Side-chain changes in a minibinder against an HPt domain-containing protein

The target is an HPt domain-containing protein from Desulfovibrionaceae.

Target sequence: MIFKDYADHFELDKALERFCGDKELLCEAIAIYKEEAKKHLAIIETLLQTGDLQKASLHAHTLKGESGAVGAKAAQFASDKLEKATKNNELKSSQELYKKVIEEANLAFKVLPETVEQI

Starting binder sequence: SELARLRRRLAEIIDGFLEFWGPHATPEMMAELAAALADDSDEEEDEEEADEEIEEEPPDQRLRRRVWNAAVRRIRRLKRQIRREARRRGQ

This is the structural model for those sequences.
């Protein structure tokens, strides 16, 4: 089971509580997350390439909050570390942490349910 | 009964969503919810406009607003289901 193998990366039970036990609403929120998170990832990549770490930090902060809202706990944690490194102007660290953020976000895009039947 | 089940689900969504997400709602978001609660029409509204980008919106507010709009759409759908179920029983 793919989700079982990655269960500690997520907090879907808590996310479902945030959405009132309504699986349909949670699935819609997850779809919104996938769209919004991809935008921030692309922006962060560009900002790291140009060295604009303070702007990258703002987008990492946003990605952290978005990941938390849908129970993408590991992506949230990775985004928090990236936010802190970019805020401190640590370019090399930020580039390495961005790789972890991408990894966790892509996992979330793959395993987070898109339909009620998948829950 | 199905009608009772739908009414419970609607109440749970309204109460639970407001408790968790209400502290972050803007006046406009609250107005959208109030409009949905007052609306007794069977017409599906074009809710795609509510998700359109708002110029100068802070990045951390866009997901919150879109999730709020999703909840408002869910509420409108449940209200329509309740009205349809009530009519079905009245025939």
């Amino acid at each position: 089971m793919i989700f079982k193998d990655y269960a500690d990366h997520f907090e879907l039970d808590k996310a479902l509580e945030r959405f009132c036990g309504d699986k349909e609403l949670l699935c819609e929120a997850i779809a919104i997350y996938k769209e919004e998170a991809k935008k921030h990832l692309a922006i962060i990549e560009t900002l790291l390439q140009t060295g604009d770490l303070q702007k990258a930090s703002l987008h990492a902060h946003t990605l952290k909050g978005e990941s938390g809202a849908v129970g993408a706990k590991a992506a949230q944690f990775a985004s928090d570390k990236l936010e802190k490194a970019t805020k401190n102007n640590e370019l090399k660290s930020s580039q390495e942490l961005y790789k972890k953020v991408i990894e966790e976000a892509n996992l979330a895009f793959k395993v987070l349910p898109e339909t009620v039947e998948q829950i | 009964s199905e009608l009772a089940r739908l009414r419970r689900r609607l109440a749970e969504i309204i109460d639970g969503f407001l408790e968790f997400w209400g502290p972050h709602a803007t006046p406009e978001m609250m107005a959208e919810l109030a409009a949905a609660l007052a609306d007794d029409s069977d017409e599906e509204e074009d809710e795609e406009e509510a998700d359109e980008e708002i110029e100068e919106e802070p990045p951390d507010q866009r997901l919150r607003r879109r999730v709020w709009n999703a909840a408002v759409r869910r509420i409108r759908r449940l209200k329509r289901q309740i009205r349809r179920e009530a009519r079905r029983r009245g025939q």

All structures and effects on binding described here are computed predictions, not laboratory measurements.

Candidate 1 carries Trp21Gln and is predicted to bind the target worse than the starting design. In binder helix 1, Trp21 rests against target Phe19 and Ala69 and hydrogen-bonds to the backbone of target Arg18. With glutamine, the binder cannot be placed reliably. Glutamine can still donate a hydrogen bond, so the missing aromatic surface is a plausible cause. Trp21 stays.

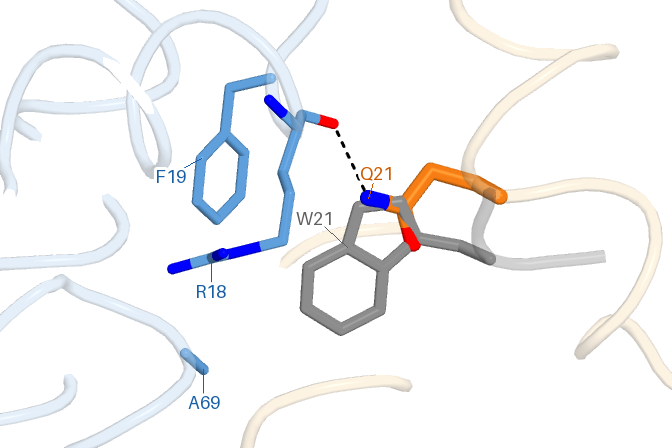
Trp21Gln beside target Arg18, Phe19 and Ala69, with the old side chain in gray, the new one in orange and target residues in blue. In every panel, a dashed line is a polar contact in that particular model; a bond that most other predictions lack is treated as absent in the text.

If the binder acquires Glu12Arg, as in candidate 2, the complex is expected to be more stable. Either side chain at this helix 1 position only grazes target Cys20. Elsewhere, binder Arg9 gains a hydrogen bond to the backbone of target Gly21 and contact with target Asp22, binder Phe20 reaches target Glu17, and binder Leu63 loses contact with target Glu36. Replacing a negative charge with a positive one may help the helix settle against this acidic region. The change is carried forward.

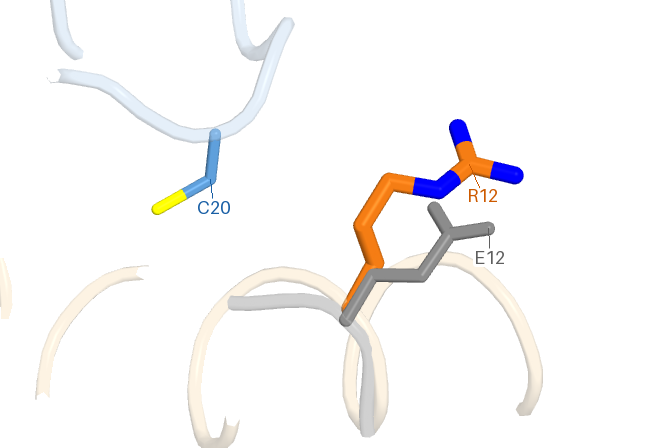
Glu12Arg, shown with target Cys20.

In candidate 3, Arg74Lys seems inconsequential for predicted binding when placed in the best design so far. Arg74, in binder helix 4, lies against target Asp22 and Glu24 and forms salt bridges with them. Lysine keeps the bridges without the packing, while binder Arg9 and Ile13 lose contacts with the target loop at Gly21 and Asp22. Preserving the positive charge appears to be enough. Arg74 stays.

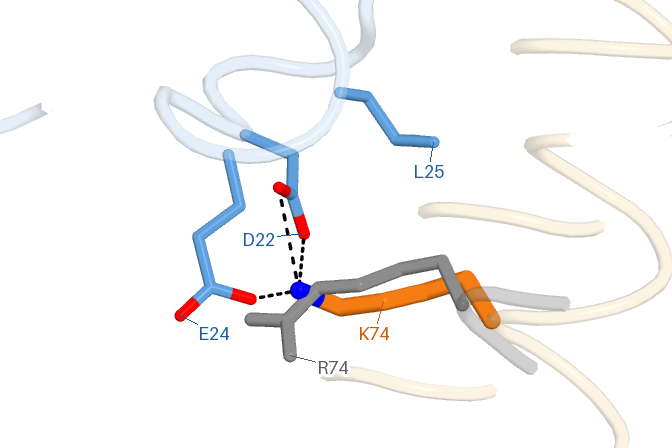
Arg74Lys, shown with target Asp22, Glu24 and Leu25.

Candidate 4 is the Phe17Leu variant. Predicted verdict: an impaired binder. Phe17, in binder helix 1, touches target Cys20 and Leu25, whereas leucine finds no lasting contact. Binder Trp21 also loses its hydrogen bond to target Arg18, and binder Arg9 and Phe20 lose some packing. Leucine is hydrophobic too, but probably lacks the reach of the ring. The change is dropped.

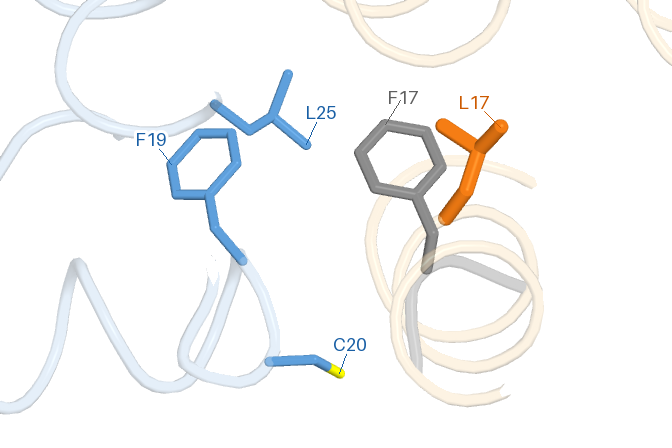
Phe17Leu, shown with target Phe19, Cys20 and Leu25.

Candidate 5 combines Arg9Glu and Phe20Leu, which together are predicted to disfavor complex formation relative to the best design so far. In binder helix 1, Arg9 hydrogen-bonds to the backbone of target Cys20 and Gly21 and forms a salt bridge with target Asp22. Glutamate keeps none of this. Binder Leu20 still touches target Arg18 but not Glu17, and binder Trp21 gains packing against that same arginine. An acid near target Asp22 is a likely liability, although neither change is tested alone. Both are dropped.

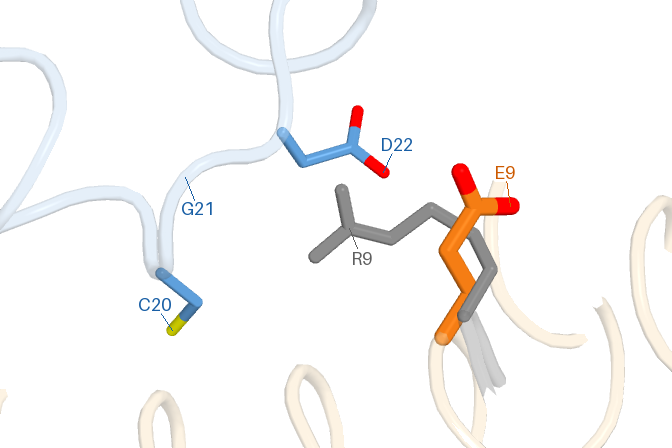
Arg9Glu, shown with target Cys20, Gly21 and Asp22.

Candidate 6, Arg73Pro, is modelled as a far worse binder than the best design so far. Binder Arg73 only brushes target Glu28, so little direct contact is at stake, yet the variant has no dependable bound arrangement. Proline lacks the backbone hydrogen that a helix needs and probably distorts helix 4, which carries much of the interface. Arg73 stays.

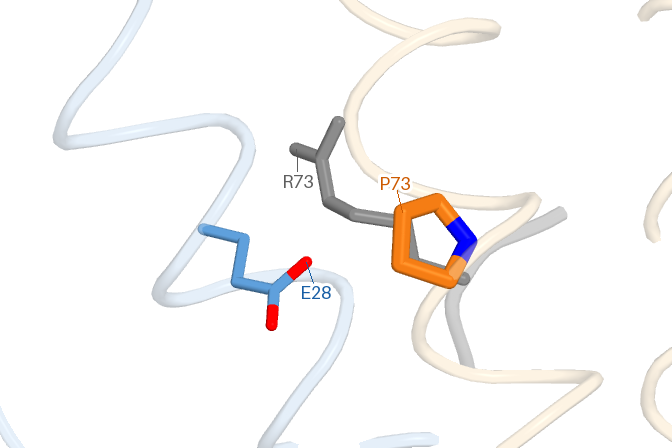
Arg73Pro, with the variant laid onto the earlier design's pose beside target Glu28.

If the binder takes on both Arg9His and Phe20Glu, as in candidate 7, the computed complex becomes more stable. Binder His9 gives up arginine's salt bridge and its bonds to the target backbone, but touches and hydrogen-bonds to target Asp22. Binder Glu20 loses contact with target Glu17, stays against target Arg18 and adds a salt bridge to it. Binder Phe17 loses contact with target Cys20. The new charge pair may explain the gain, but the credit cannot be divided between the changes. Both are carried forward.

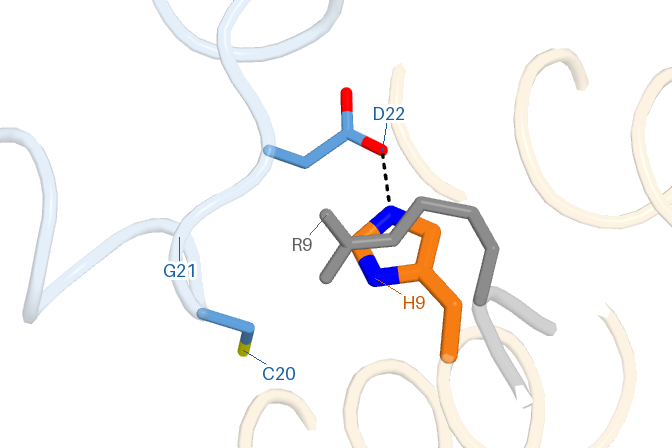
Arg9His, shown with target Cys20, Gly21 and Asp22.

Placed in the best design so far, Arg62Asp seems unfavorable to predicted binding in candidate 8. Arg62, in binder helix 4, lies against target Glu36 and forms a salt bridge with it, despite the nearby positive charge of target Lys39. Aspartate loses the bridge and puts a negative charge beside Glu36, without pairing with Lys39. The target's acid apparently matters more here than its lysine. Arg62 stays.

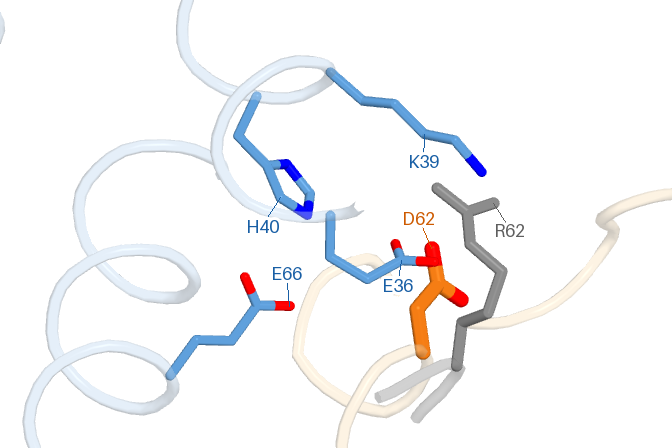
Arg62Asp, shown with target Glu36, Lys39, His40 and Glu66.

Candidate 9 is the Glu56Gly variant. Predicted verdict: an equivalent binder. Position 56 lies in a binder loop, and neither residue makes persistent contact with the target. That separation probably explains why the lost charge and added flexibility matter little. The change is not kept.

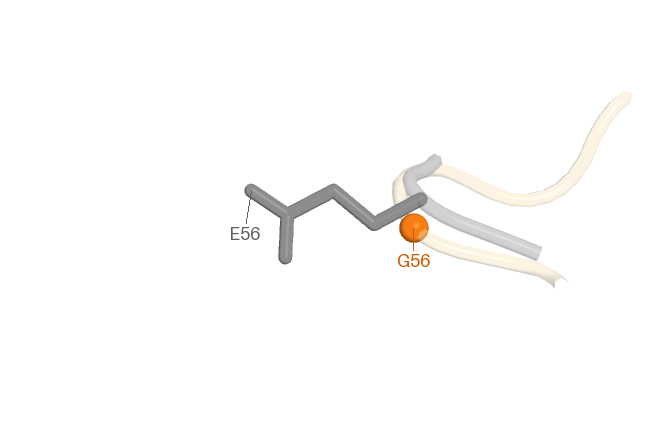
Glu56Gly, with no target residue close enough to be drawn.

Relative to the best design so far, Ile13Ser in candidate 10 is predicted to strongly disfavor complex formation. Ile13, in binder helix 1, sits against target Asp22. The serine variant yields no trustworthy placement, so its contacts cannot be read. Serine is small, polar and a modest helix former, and it may remove bulk that seats the helix against the target loop. Ile13 stays.

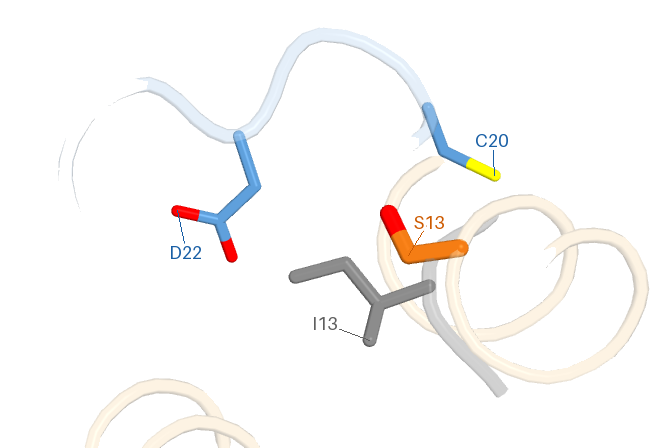
Ile13Ser, shown with target Cys20 and Asp22.

Candidate 11, Pro59Ile, is expected to bind about as well as the best design so far. Near the start of binder helix 4, Pro59 touches target His59 and Thr62. Isoleucine meets target Lys39 and His40 instead, and binder Arg73 gains a salt bridge with target Glu28. One patch of contact seems to substitute for another with no net benefit. The binder keeps Pro59.

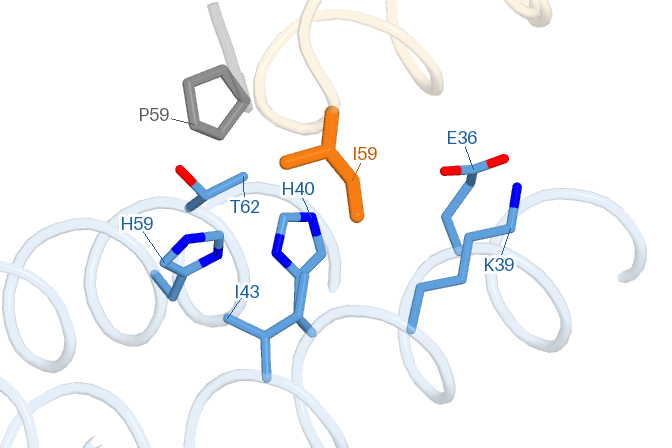
Pro59Ile, shown with target residues including Lys39, His40, His59 and Thr62.

With Phe17Gly, candidate 12 is predicted to form a much less stable complex. Binder Phe17 rests on target Leu25, while glycine makes only a glancing contact with target Cys20. A new salt bridge between binder Glu55 and target Lys39 does not make up the loss. Taken with the leucine variant, this suggests that the site needs a large hydrophobic side chain, and glycine may also loosen helix 1. Phe17 stays.

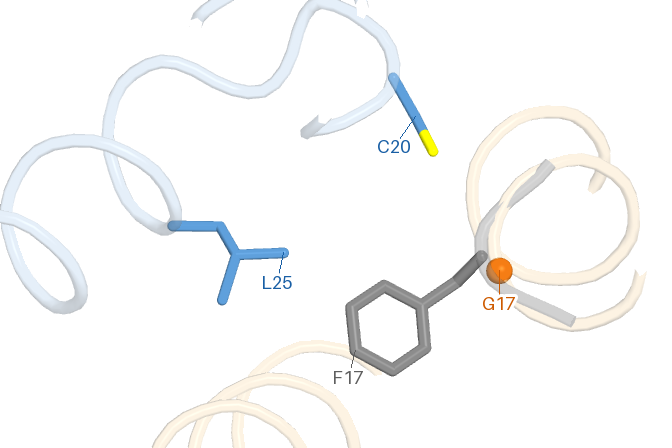
Phe17Gly, shown with target Cys20 and Leu25.

In candidate 13, Arg12His appears to make little difference to computed binding. In the best design so far, binder Arg12 hydrogen-bonds to the backbone of target Cys20. Histidine preserves that bond and adds packing against the same residue. Since histidine is usually uncharged, the earlier gain here may owe more to removing glutamate or offering a donor than to positive charge itself. Arg12 stays.

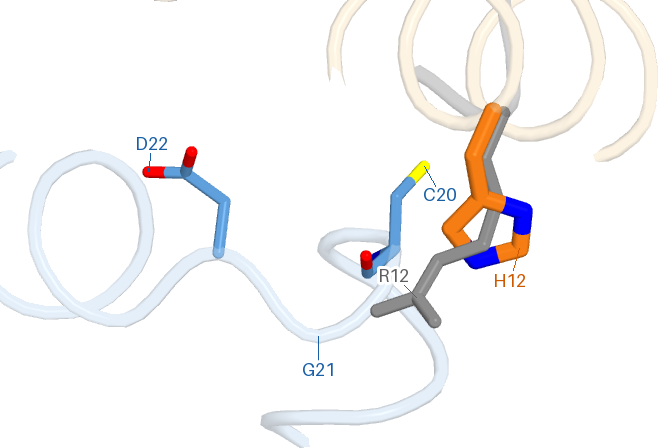
Arg12His, shown with target Cys20, Gly21 and Asp22.

Candidate 14 is the Arg74Ile variant. Predicted verdict: a severely impaired binder. Isoleucine touches target Glu24 and Leu25 but cannot make arginine's salt bridges with target Asp22 and Glu24. Binder His9 also loses packing against target Asp22, while binder Arg73 pairs with target Glu28. Because lysine is tolerated here, the lost positive charge is the likeliest cause. The change is dropped.

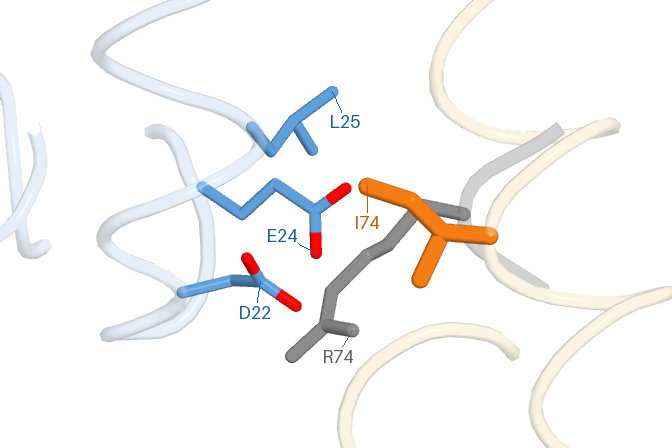
Arg74Ile, shown with target Asp22, Glu24 and Leu25.

Relative to the best design so far, Asp60Ser in candidate 15 leaves predicted complex formation essentially unaffected. Both side chains, early in binder helix 4, only skim target Thr62, so the position seems to contribute little. The salt bridge between binder Arg73 and target Glu28 appears again without evident benefit. Asp60 stays.

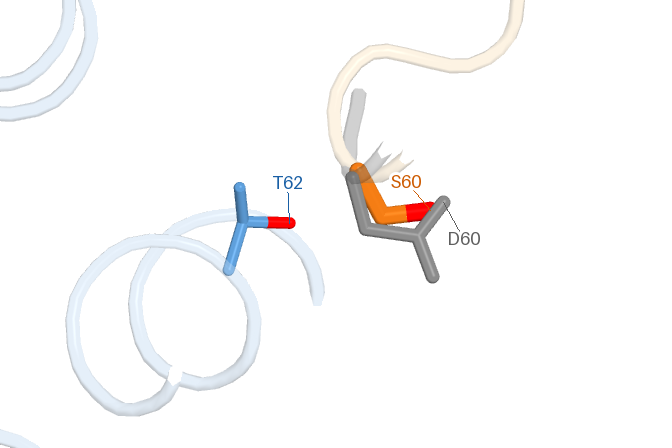
Asp60Ser, shown with target Thr62.

Candidate 16 repeats Arg74Lys, now in a binder carrying His9 and Glu20, and is modelled as about as good as the best design so far. Lysine again keeps the salt bridges with target Asp22 and Glu24, and its packing shifts from target Glu24 to Leu25. Binder Phe17 gains contact with target Phe19, while binder His9 loses packing against target Asp22. Charge again seems more important than exact shape. Arg74 stays.

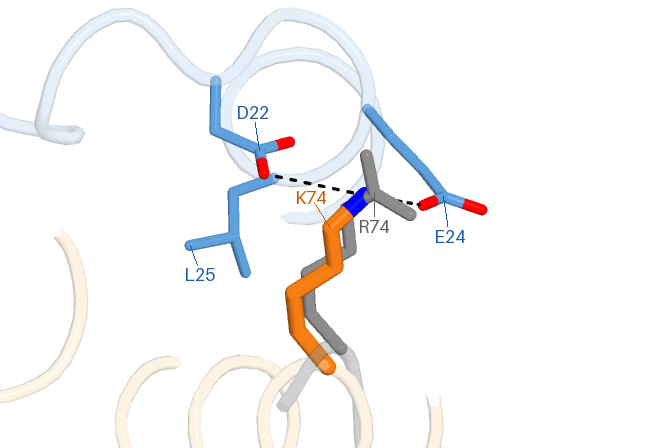
Arg74Lys, shown beside target Asp22, Glu24 and Leu25.

If the binder acquires Leu63Phe, as in candidate 17, the complex is expected to be more stable. Leu63, in binder helix 4, sits among target Ile32, Tyr33, Glu36 and Glu66. Phenylalanine keeps these contacts and also reaches target Ala69, suggesting that the larger ring fills the space between the target helices more completely. Binder Arg73 pairs with target Glu28 too, but that bridge also occurs in unimproved candidates and is a less likely explanation. The change is carried forward.

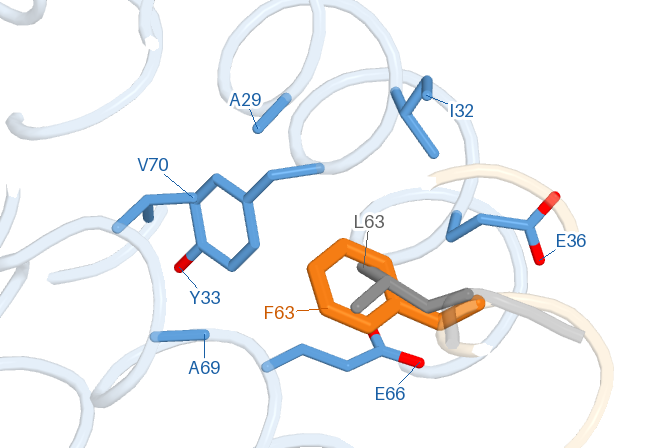
Leu63Phe, shown with target residues including Ile32, Tyr33, Glu36, Glu66 and Ala69.

Candidate 17 is the best design overall, combining Arg9His, Glu12Arg, Phe20Glu and Leu63Phe. It is predicted to bind far better than the starting design, and its interface is modelled with confidence.

Final binder sequence: SELARLRRHLARIIDGFLEEWGPHATPEMMAELAAALADDSDEEEDEEEADEEIEEEPPDQRFRRRVWNAAVRRIRRLKRQIRREARRRGQ

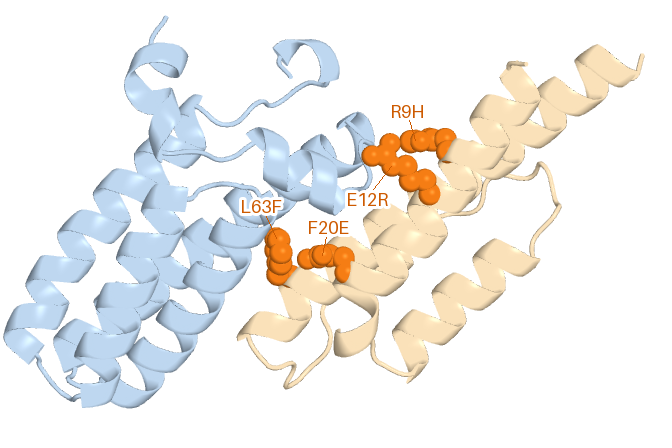
The whole final complex, with the target in pale blue, the binder in pale orange and the side chains that differ from the start as orange spheres.

The predictions favor a binder that presents large hydrophobic side chains from helices 1 and 4. Binder Phe17 covers target Phe19 and Leu25, binder Trp21 meets target Phe19 and Ala69, and binder Phe63 fills the site around target Ile32 and Tyr33. At each position, the aromatic residue outranks the smaller alternatives tried. Binder position 13 likewise favors isoleucine's bulk over serine.

Around this core, the predictions favor complementary charge. Binder position 74 needs arginine or lysine facing target Asp22 and Glu24, and binder Arg62 suits target Glu36. Binder Arg66 pairs with target Glu35 and Glu36, and binder Arg77 with target Glu24, though neither arginine is varied. On binder helix 1, arginine or histidine at position 12 can hydrogen-bond to the backbone of target Cys20, while His9 and Glu20 are favored as a pair, facing target Asp22 and Arg18 respectively. Binder positions 56, 59 and 60 tolerate the replacements tried.

The predictions argue against shrinking the hydrophobic anchors, removing the positive charge at binder position 74, placing acids near target Glu36 or the target loop from Cys20 to Asp22, and putting proline into the body of binder helix 4.